# Fitting an antibody to a helical surface of a Nonlabens protein

An exposed helical surface poses a mixed chemical problem: a binder must cover its aromatic and aliphatic side chains while leaving nearby charges either paired or in water. The Transposase IS200-like domain-containing protein from Nonlabens presents such a surface, and the binder here is an antibody Fv.

Target sequence: MSRNFHQLHLHLVFVTKHRDHLINDQLEKSLYQHLWVKAHELELFPIAINGTKDHLHLLIGIPSTLSVASIVKNLKGSSSRFANDFMGNQDLFQWSRGYEAFTVSKKDIPMIKSYIRNQNDHHKKGSVKSDLEF

Starting design: VH: EVQLVQSGAEVKKPGSSVKVSCKASGGSLSVYTISWVRQAPGQGLEWMGGIMPPLDITNYAQKFQGRVTITADESTSTAYMELSSLRSEDTAVYYCARELLTKKKPDYSWGQGTLVTVSS VL: NFMLTQPHSVSESPGKTVTISCTRSSGNIRSNDVYWYQQRPGSAPTTVIYRNDKRQSGVPDRFSGSIDSSSNSASLTISGLKTEDEADYYCQSGDRRLNIQVFGGGTKLTVL

Predicted complex (target, then binder):
Amino acid sequence: MSRNFHQLHLHLVFVTKHRDHLINDQLEKSLYQHLWVKAHELELFPIAINGTKDHLHLLIGIPSTLSVASIVKNLKGSSSRFANDFMGNQDLFQWSRGYEAFTVSKKDIPMIKSYIRNQNDHHKKGSVKSDLEF
Amino acid sequence: EVQLVQSGAEVKKPGSSVKVSCKASGGSLSVYTISWVRQAPGQGLEWMGGIMPPLDITNYAQKFQGRVTITADESTSTAYMELSSLRSEDTAVYYCARELLTKKKPDYSWGQGTLVTVSS
Amino acid sequence: NFMLTQPHSVSESPGKTVTISCTRSSGNIRSNDVYWYQQRPGSAPTTVIYRNDKRQSGVPDRFSGSIDSSSNSASLTISGLKTEDEADYYCQSGDRRLNIQVFGGGTKLTVL
Repeated sequence: MSRNFHQLHLHLVFVTKHRDHLINDQLEKSLYQHLWVKAHELELFPIAINGTKDHLHLLIGIPSTLSVASIVKNLKGSSSRFANDFMGNQDLFQWSRGYEAFTVSKKDIPMIKSYIRNQNDHHKKGSVKSDLEF
Repeated sequence: EVQLVQSGAEVKKPGSSVKVSCKASGGSLSVYTISWVRQAPGQGLEWMGGIMPPLDITNYAQKFQGRVTITADESTSTAYMELSSLRSEDTAVYYCARELLTKKKPDYSWGQGTLVTVSS
Repeated sequence: NFMLTQPHSVSESPGKTVTISCTRSSGNIRSNDVYWYQQRPGSAPTTVIYRNDKRQSGVPDRFSGSIDSSSNSASLTISGLKTEDEADYYCQSGDRRLNIQVFGGGTKLTVL
């Protein structure tokens, strides 16, 4: 049997449709928990999730056997359904079409994790890194 | 099988604080939550709050908001509940419970309980 | 907020079937998962049913959970009742919009 060693990490950014402020205080915790659980169910390795009212960042390790498109489709699809169920109306929550996905080297994981965990502080301080967001 | 081991019984004076620990053995990479539940003598179960340690997401019952702090240390697989400004009505057995969220096989385990007695 | 109401006590003979109800005062019982716990005197609770109808490992299949949307209630059903089933039983459900959990008042099951 051959052995395969992979260090495959993605930084994903999902933006709400029209950048509407759909990720409010009531939804935020439940949405992040849902995505974290869903990522584990897809056999991904979630490392960090955070965001604002109009977008979120997700840092994950991925297996070599799943395409980025499949991962994003499952995460966006399930989280949109969850958020609409949470809101009690099927059309209130939508992600914008498309997504951003960036590869992350192992040595950059701590920096990206810190950036994601401090999302609100970065926006307030004007320290937003444009190559990490829309 | 996961076992949750809590810290020992404590006797406290009114106005002080107590911090109860809950250590999980047989650690897992699965996603889980830790809940804290108390039971006063002769009474039912009362939810105090919970934490999802990987995300450090906490939720507290409104009754305890401002007096309870729930934390976790993933490196030691230990959760903590700290209750401040103790009153005699806080005398209870305090339980931790852990639910694994991603496995099909159920694993919802309870600690043995920690008796906290508040008396002057 | 909401309440979960359980009968204070129920009793039944060995070999028979008992059902313990858990009625939600407001909001939809089906919108949030229901859990059932067993507690024997002097002991910590143990989980019987998680997520409405799933049995915890080691729980006999004579224990079952169900949801009834029309009465806005959950039920724990114990068939083939045994004397070791004598315990207090609690239901629990939540409200994910308020990020809270609530226990029912508990039901003392007596096996005569």

All structures and outcomes below are computed, and none has been tested by experiment. Numbering is sequential along each chain rather than following an antibody scheme. Binder residues are marked heavy or light.

At the start, heavy Met52, Pro54 and Leu55 of CDR-H2 gather around target Trp36, while heavy Ile57 and Thr58 meet target Lys29. Heavy Val31 and Leu101 cover target Val37. On another helix, light Arg96 and Arg97 of CDR-L3 lie against target Phe86, and the former makes a salt bridge with target Asp85. Each step is compared with its parent, the best design so far.

## Step 1. Heavy position 33

With heavy threonine 33 changed to isoleucine, the variant is predicted to perform on par with the parent. Both side chains only graze target Gln33 from this CDR-H1 position, so the added hydrocarbon probably finds little to bury. The parent is retained.

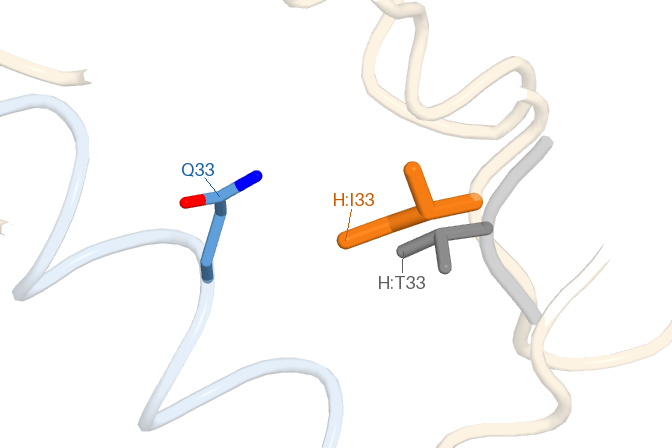
Heavy threonine 33 to isoleucine is shown beside target Gln33, with the old side chain gray, the new one orange and target residues blue. These views use one predicted model apiece and draw its polar contacts as dashes; the discussion ignores those that don't recur across predictions.

## Step 2. Heavy positions 29 and 101

The variant combining heavy leucine 29 to asparagine and heavy leucine 101 to tyrosine, modelled with the target, appears to be a weaker binder. In CDR-H1, heavy Asn29 gives up a marginal contact with target His40. In CDR-H3, heavy Tyr101 rests on target Val37 as the leucine does.

Heavy Leu55 and Ile57 also reach target Gln33, and light Arg96 reaches target Phe82, so the contacts do not readily explain the decline. Neither replacement is kept.

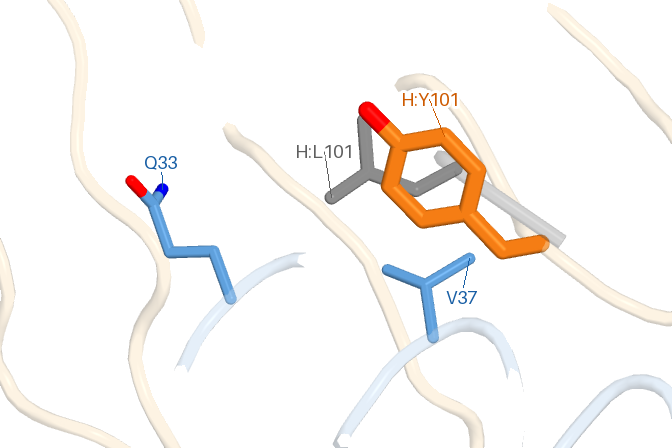
Heavy leucine 101 to tyrosine is shown with target Gln33 and Val37.

## Step 3. Heavy position 54 and light position 97

For heavy proline 54 to glutamate with light arginine 97 to asparagine, predicted binding is flat. Heavy Glu54 stays against target Trp36 and adds a hydrogen bond to it. Light Asn97 still touches target Phe86 but lacks the arginine's hydrogen bond to that residue's backbone. The gain and loss may cancel, or both may matter little. The parent stands.

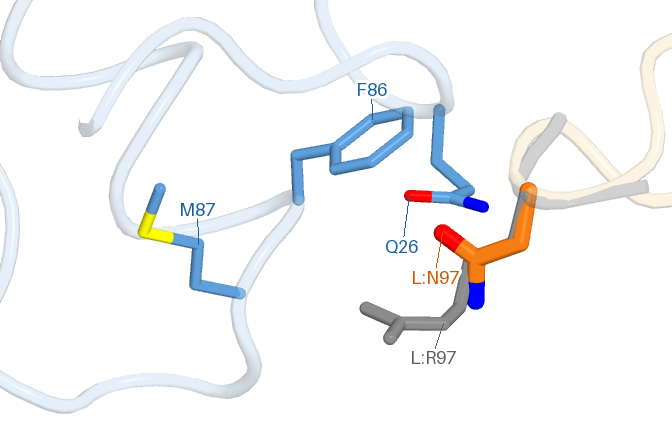
Light arginine 97 to asparagine is shown with target Gln26, Phe86 and Met87.

## Step 4. Heavy position 57 and light position 99

Changing heavy isoleucine 57 to glutamate and light asparagine 99 to aspartate seems to hurt modelled binding. Heavy Glu57 remains against target Lys29. Light residue 99, in CDR-L3, exchanges faint contacts with target Gln26 and Ser30 for a salt bridge to the same lysine. Heavy Leu55 gains target Gln33 but loses target Ile49.

Carboxylates are costly to remove from water, and an added salt bridge may not repay that cost. Both replacements are dropped.

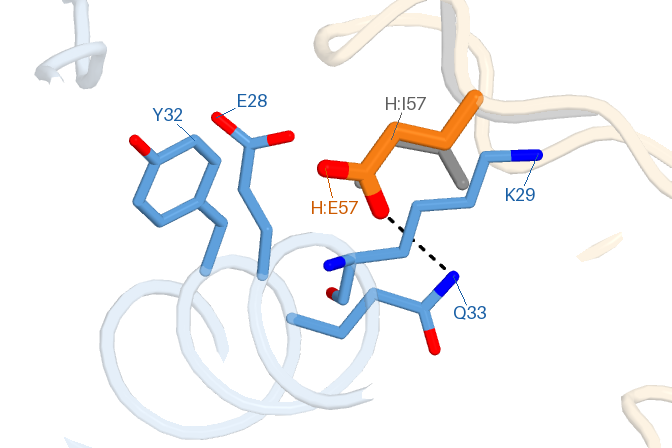
Heavy isoleucine 57 to glutamate is shown with target Glu28, Lys29, Tyr32 and Gln33.

## Step 5. Heavy position 29 and light position 96

If we change heavy leucine 29 to tyrosine and light arginine 96 to glycine, the prediction is looser binding. Heavy Tyr29 loses the leucine's faint contact with target His40. Light Gly96 cannot form the salt bridge to target Asp85 and only brushes target Phe86.

Light Arg97 also loses its hydrogen bond to the target backbone, and heavy Leu55 trades target Tyr32 for Gln33. Removal of the arginine is a plausible cause, although this pair cannot establish it. The parent is unchanged.

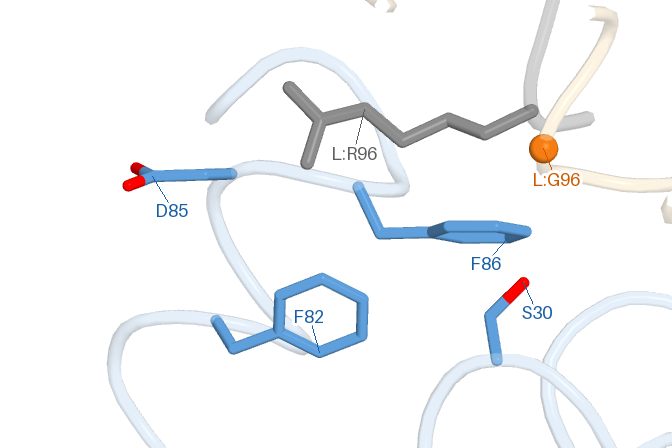
Light arginine 96 to glycine is shown with target Ser30, Phe82, Asp85 and Phe86.

## Step 6. Heavy positions 54 and 57

With heavy proline 54 to methionine and heavy isoleucine 57 to leucine, the variant is predicted to perform worse than the parent. Heavy Met54 keeps contact with target Trp36 and adds a backbone hydrogen bond to target Arg117, while heavy Leu57 stays on target Lys29.

However, the antibody settles differently. Heavy Val31 leaves target Trp36, heavy Leu101 moves from target Val37 to His40, and light Arg96 leaves target Phe86. Light Arg97 gains contact with target Asp85, including a hydrogen bond to its backbone, but the lost nonpolar contacts may outweigh this. Neither replacement goes forward.

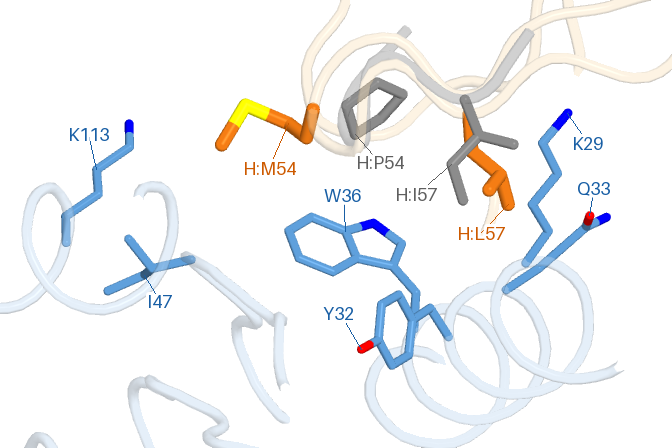
Heavy proline 54 to methionine and isoleucine 57 to leucine are shown with target residues including Lys29, Tyr32 and Trp36.

## Step 7. Heavy positions 52 and 58

The variant carrying heavy methionine 52 to asparagine and heavy threonine 58 to glutamine is, as modelled, seemingly a weaker binder. Heavy Asn52 touches target Trp36 but no longer Gln33. Heavy Gln58 preserves the backbone hydrogen bond to target Lys29.

The antibody again moves, separating heavy Val31 from target Trp36 and light Arg96 from target Phe86. In exchange, heavy Pro54 makes a backbone hydrogen bond to target Arg117, and heavy Leu55 and Ile57 meet target Gln33. A short, polar amide may cover this patch less well than methionine, but its effect is not isolated. The parent remains.

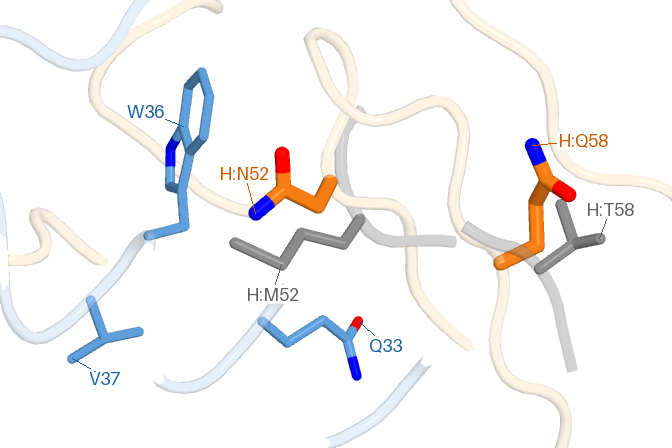
Heavy methionine 52 to asparagine and threonine 58 to glutamine are shown with target Gln33, Trp36 and Val37.

## Step 8. Heavy positions 54 and 59

For heavy proline 54 to glycine with heavy asparagine 59 to tryptophan, predicted binding is up. Heavy Gly54 trades contact with target Trp36 for a backbone hydrogen bond to target Arg117. Further along CDR-H2, heavy Trp59 lies against target Lys29, which the asparagine scarcely reaches. Heavy Ser30 also gains a hydrogen bond to target His40.

Glycine's flexibility or the indole's broad face against the lysine could be responsible. Both replacements enter the new parent.

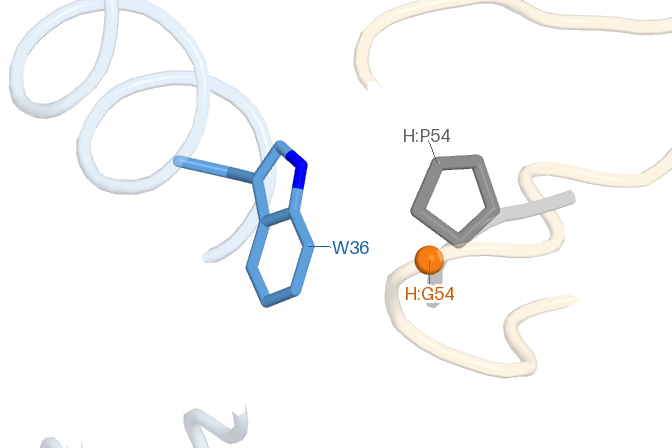
Heavy proline 54 to glycine is shown with target Trp36.

## Step 9. Heavy position 57

Changing heavy isoleucine 57 to arginine seems to hurt computed binding severely. The new side chain leaves target Lys29, lies against target Tyr32 and hydrogen bonds to target Asn50. Across the interface, light Arg96 loses its salt bridge with target Asp85. A long cation probably fits poorly where a compact, neutral group sits beside a lysine. The parent keeps its isoleucine.

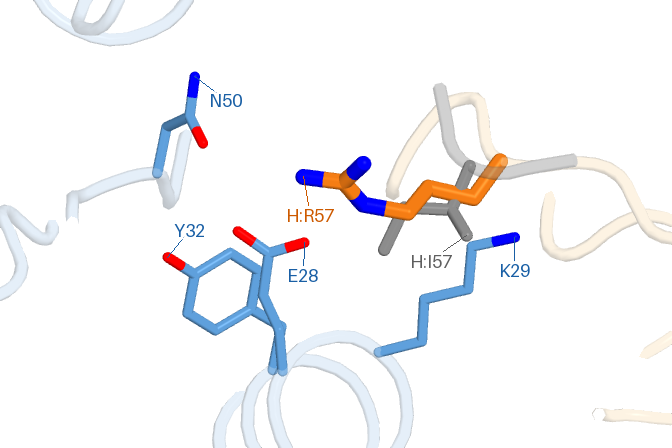
Heavy isoleucine 57 to arginine is shown with target Glu28, Lys29, Tyr32 and Asn50.

## Step 10. Heavy positions 52 and 54

If we change heavy methionine 52 to phenylalanine and heavy glycine 54 to proline, the prediction is tighter binding. Heavy Phe52 retains target Gln33 and Trp36 and extends to Val37. Heavy Pro54 returns to target Trp36, giving up the bond to target Arg117. Heavy Trp59 moves from target Lys29 to Gln33, and the light Arg96 salt bridge is lost.

Together, the rigid rings plausibly cover the hydrophobic face of the helix well enough to offset these losses. This variant becomes the parent.

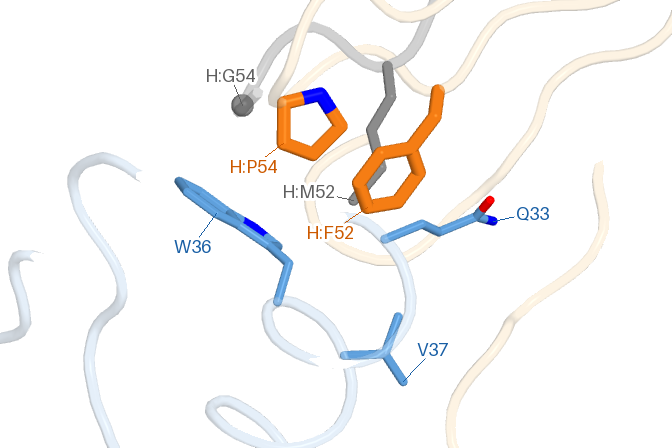
Heavy methionine 52 to phenylalanine and glycine 54 to proline are shown with target Gln33, Trp36 and Val37.

## Step 11. Heavy position 59

With heavy tryptophan 59 changed to glycine, the variant is predicted to perform better than the parent. The indole's contact with target Gln33 disappears, as does the backbone hydrogen bond from heavy Thr58 to target Lys29. However, light Arg96 regains its salt bridge to target Asp85, and light Arg97 bonds to the backbone of target Phe86.

In this background, removing bulk may let the light chain seat more favorably. Heavy Gly59 is carried forward.

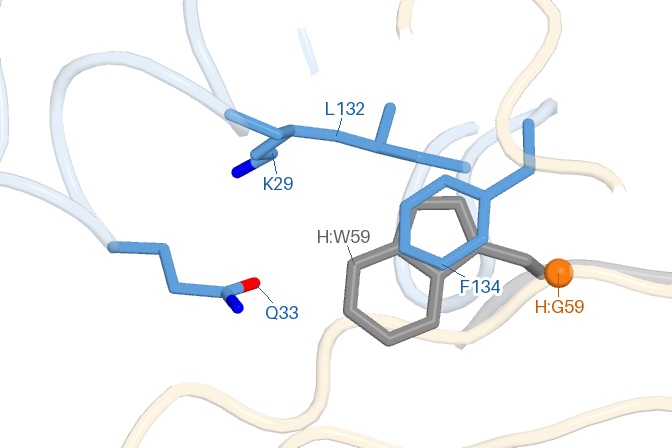
Heavy tryptophan 59 to glycine is shown with target Lys29, Gln33, Leu132 and Phe134.

## Step 12. Light position 96

The light arginine 96 to glycine variant, modelled in the complex, appears to bind more weakly. Its links to target Asp85 and Phe86 give way to a glancing contact with target Gln33. The antibody repositions, and light Arg97 loses its hydrogen bond to the target backbone.

Here the replacement from step 5 acts alone, supporting the inference that this arginine anchors CDR-L3. The parent is retained.

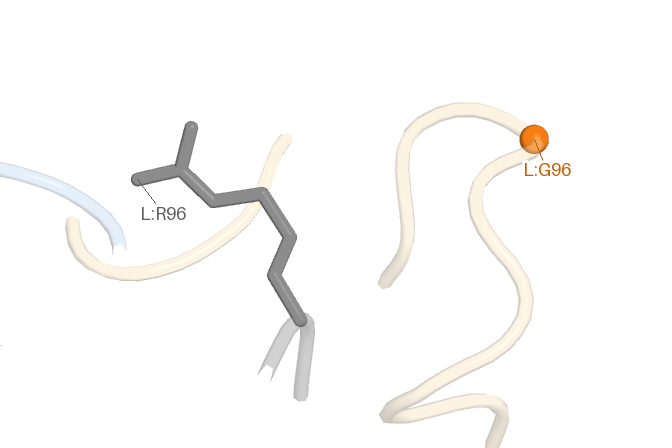
Light arginine 96 to glycine is shown with the old binder overlaid on the new pose and no target residue near enough to draw.

## Step 13. Heavy position 57

For heavy isoleucine 57 to threonine, computed binding is level. Threonine keeps the contact with target Lys29. Like isoleucine, it is uncharged and branched at the beta carbon, which may explain why it is tolerated. The parent stays as it is.

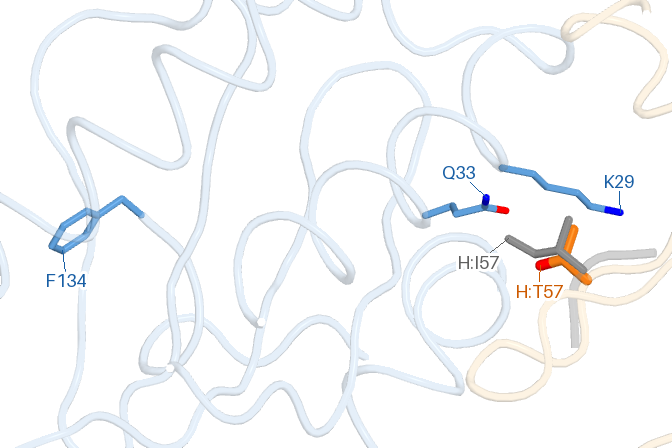
Heavy isoleucine 57 to threonine is shown with target Lys29, Gln33 and Phe134.

## Step 14. Heavy position 30 and light position 99

Changing heavy serine 30 to aspartate and light asparagine 99 to glycine seems neutral for predicted binding. Heavy Asp30, in CDR-H1, loses the hydrogen bond to target His40, while light residue 99 has no lasting contact in either form. Heavy Leu101 leaves target Gln33, but heavy Lys104 gains a salt bridge to target Glu43, perhaps compensating. Neither replacement is adopted.

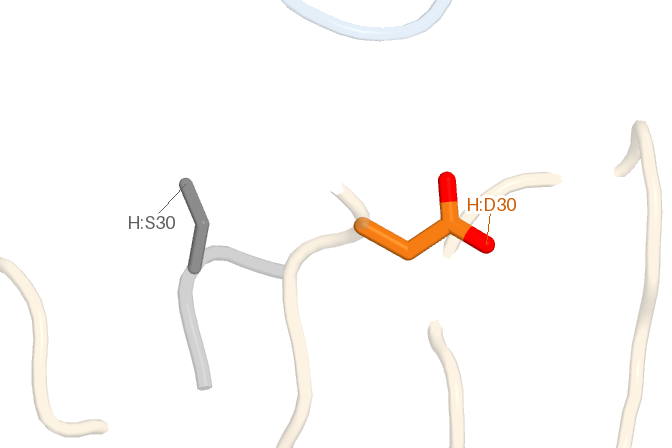
Heavy serine 30 to aspartate is shown with the old binder overlaid on the new pose and no target residue near enough to draw.

## The resulting design

The best design is the step 11 variant: VH: EVQLVQSGAEVKKPGSSVKVSCKASGGSLSVYTISWVRQAPGQGLEWMGGIFPPLDITGYAQKFQGRVTITADESTSTAYMELSSLRSEDTAVYYCARELLTKKKPDYSWGQGTLVTVSS VL: NFMLTQPHSVSESPGKTVTISCTRSSGNIRSNDVYWYQQRPGSAPTTVIYRNDKRQSGVPDRFSGSIDSSSNSASLTISGLKTEDEADYYCQSGDRRLNIQVFGGGTKLTVL

It differs from the start by heavy methionine 52 to phenylalanine and heavy asparagine 59 to glycine. It is predicted to be far better than the start, and its interface is modelled with confidence.

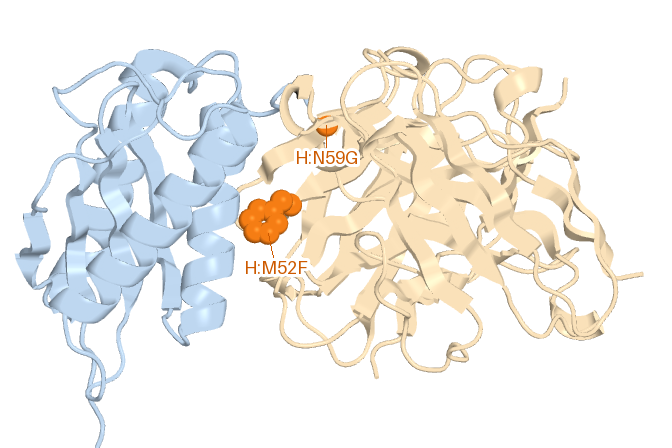
The whole final complex is shown with the target pale blue, the binder pale orange and the changed positions, heavy 52 and 59, as orange spheres.

## What this target wants

The predictions favor nonpolar cover over the helix bearing target Trp36 and Val37. Heavy Phe52, Pro54 and Leu55 surround the tryptophan, with the leucine also reaching target Tyr32 and Ile49, while heavy Leu101 covers target Gln33 and Val37. At the rim, heavy Ser30 and Val31 meet target His40, and heavy Thr102 and Lys103 meet target Glu41.

They also favor arginine at light 96, whose charge pairs with target Asp85 and whose long side chain lies against target Phe86, supported by light Arg97. Heavy 57 suits a neutral, beta-branched residue beside target Lys29, and with heavy Phe52 and Pro54 present, glycine serves better than tryptophan at heavy 59.

The clearest things to avoid are arginine at heavy 57 and glycine at light 96. A small polar residue at heavy 52 is also suspect, though tested only in a pair. Added hydrogen bonds and salt bridges do not reliably improve predicted binding, so each replacement should be judged by its effect on both chains' contacts.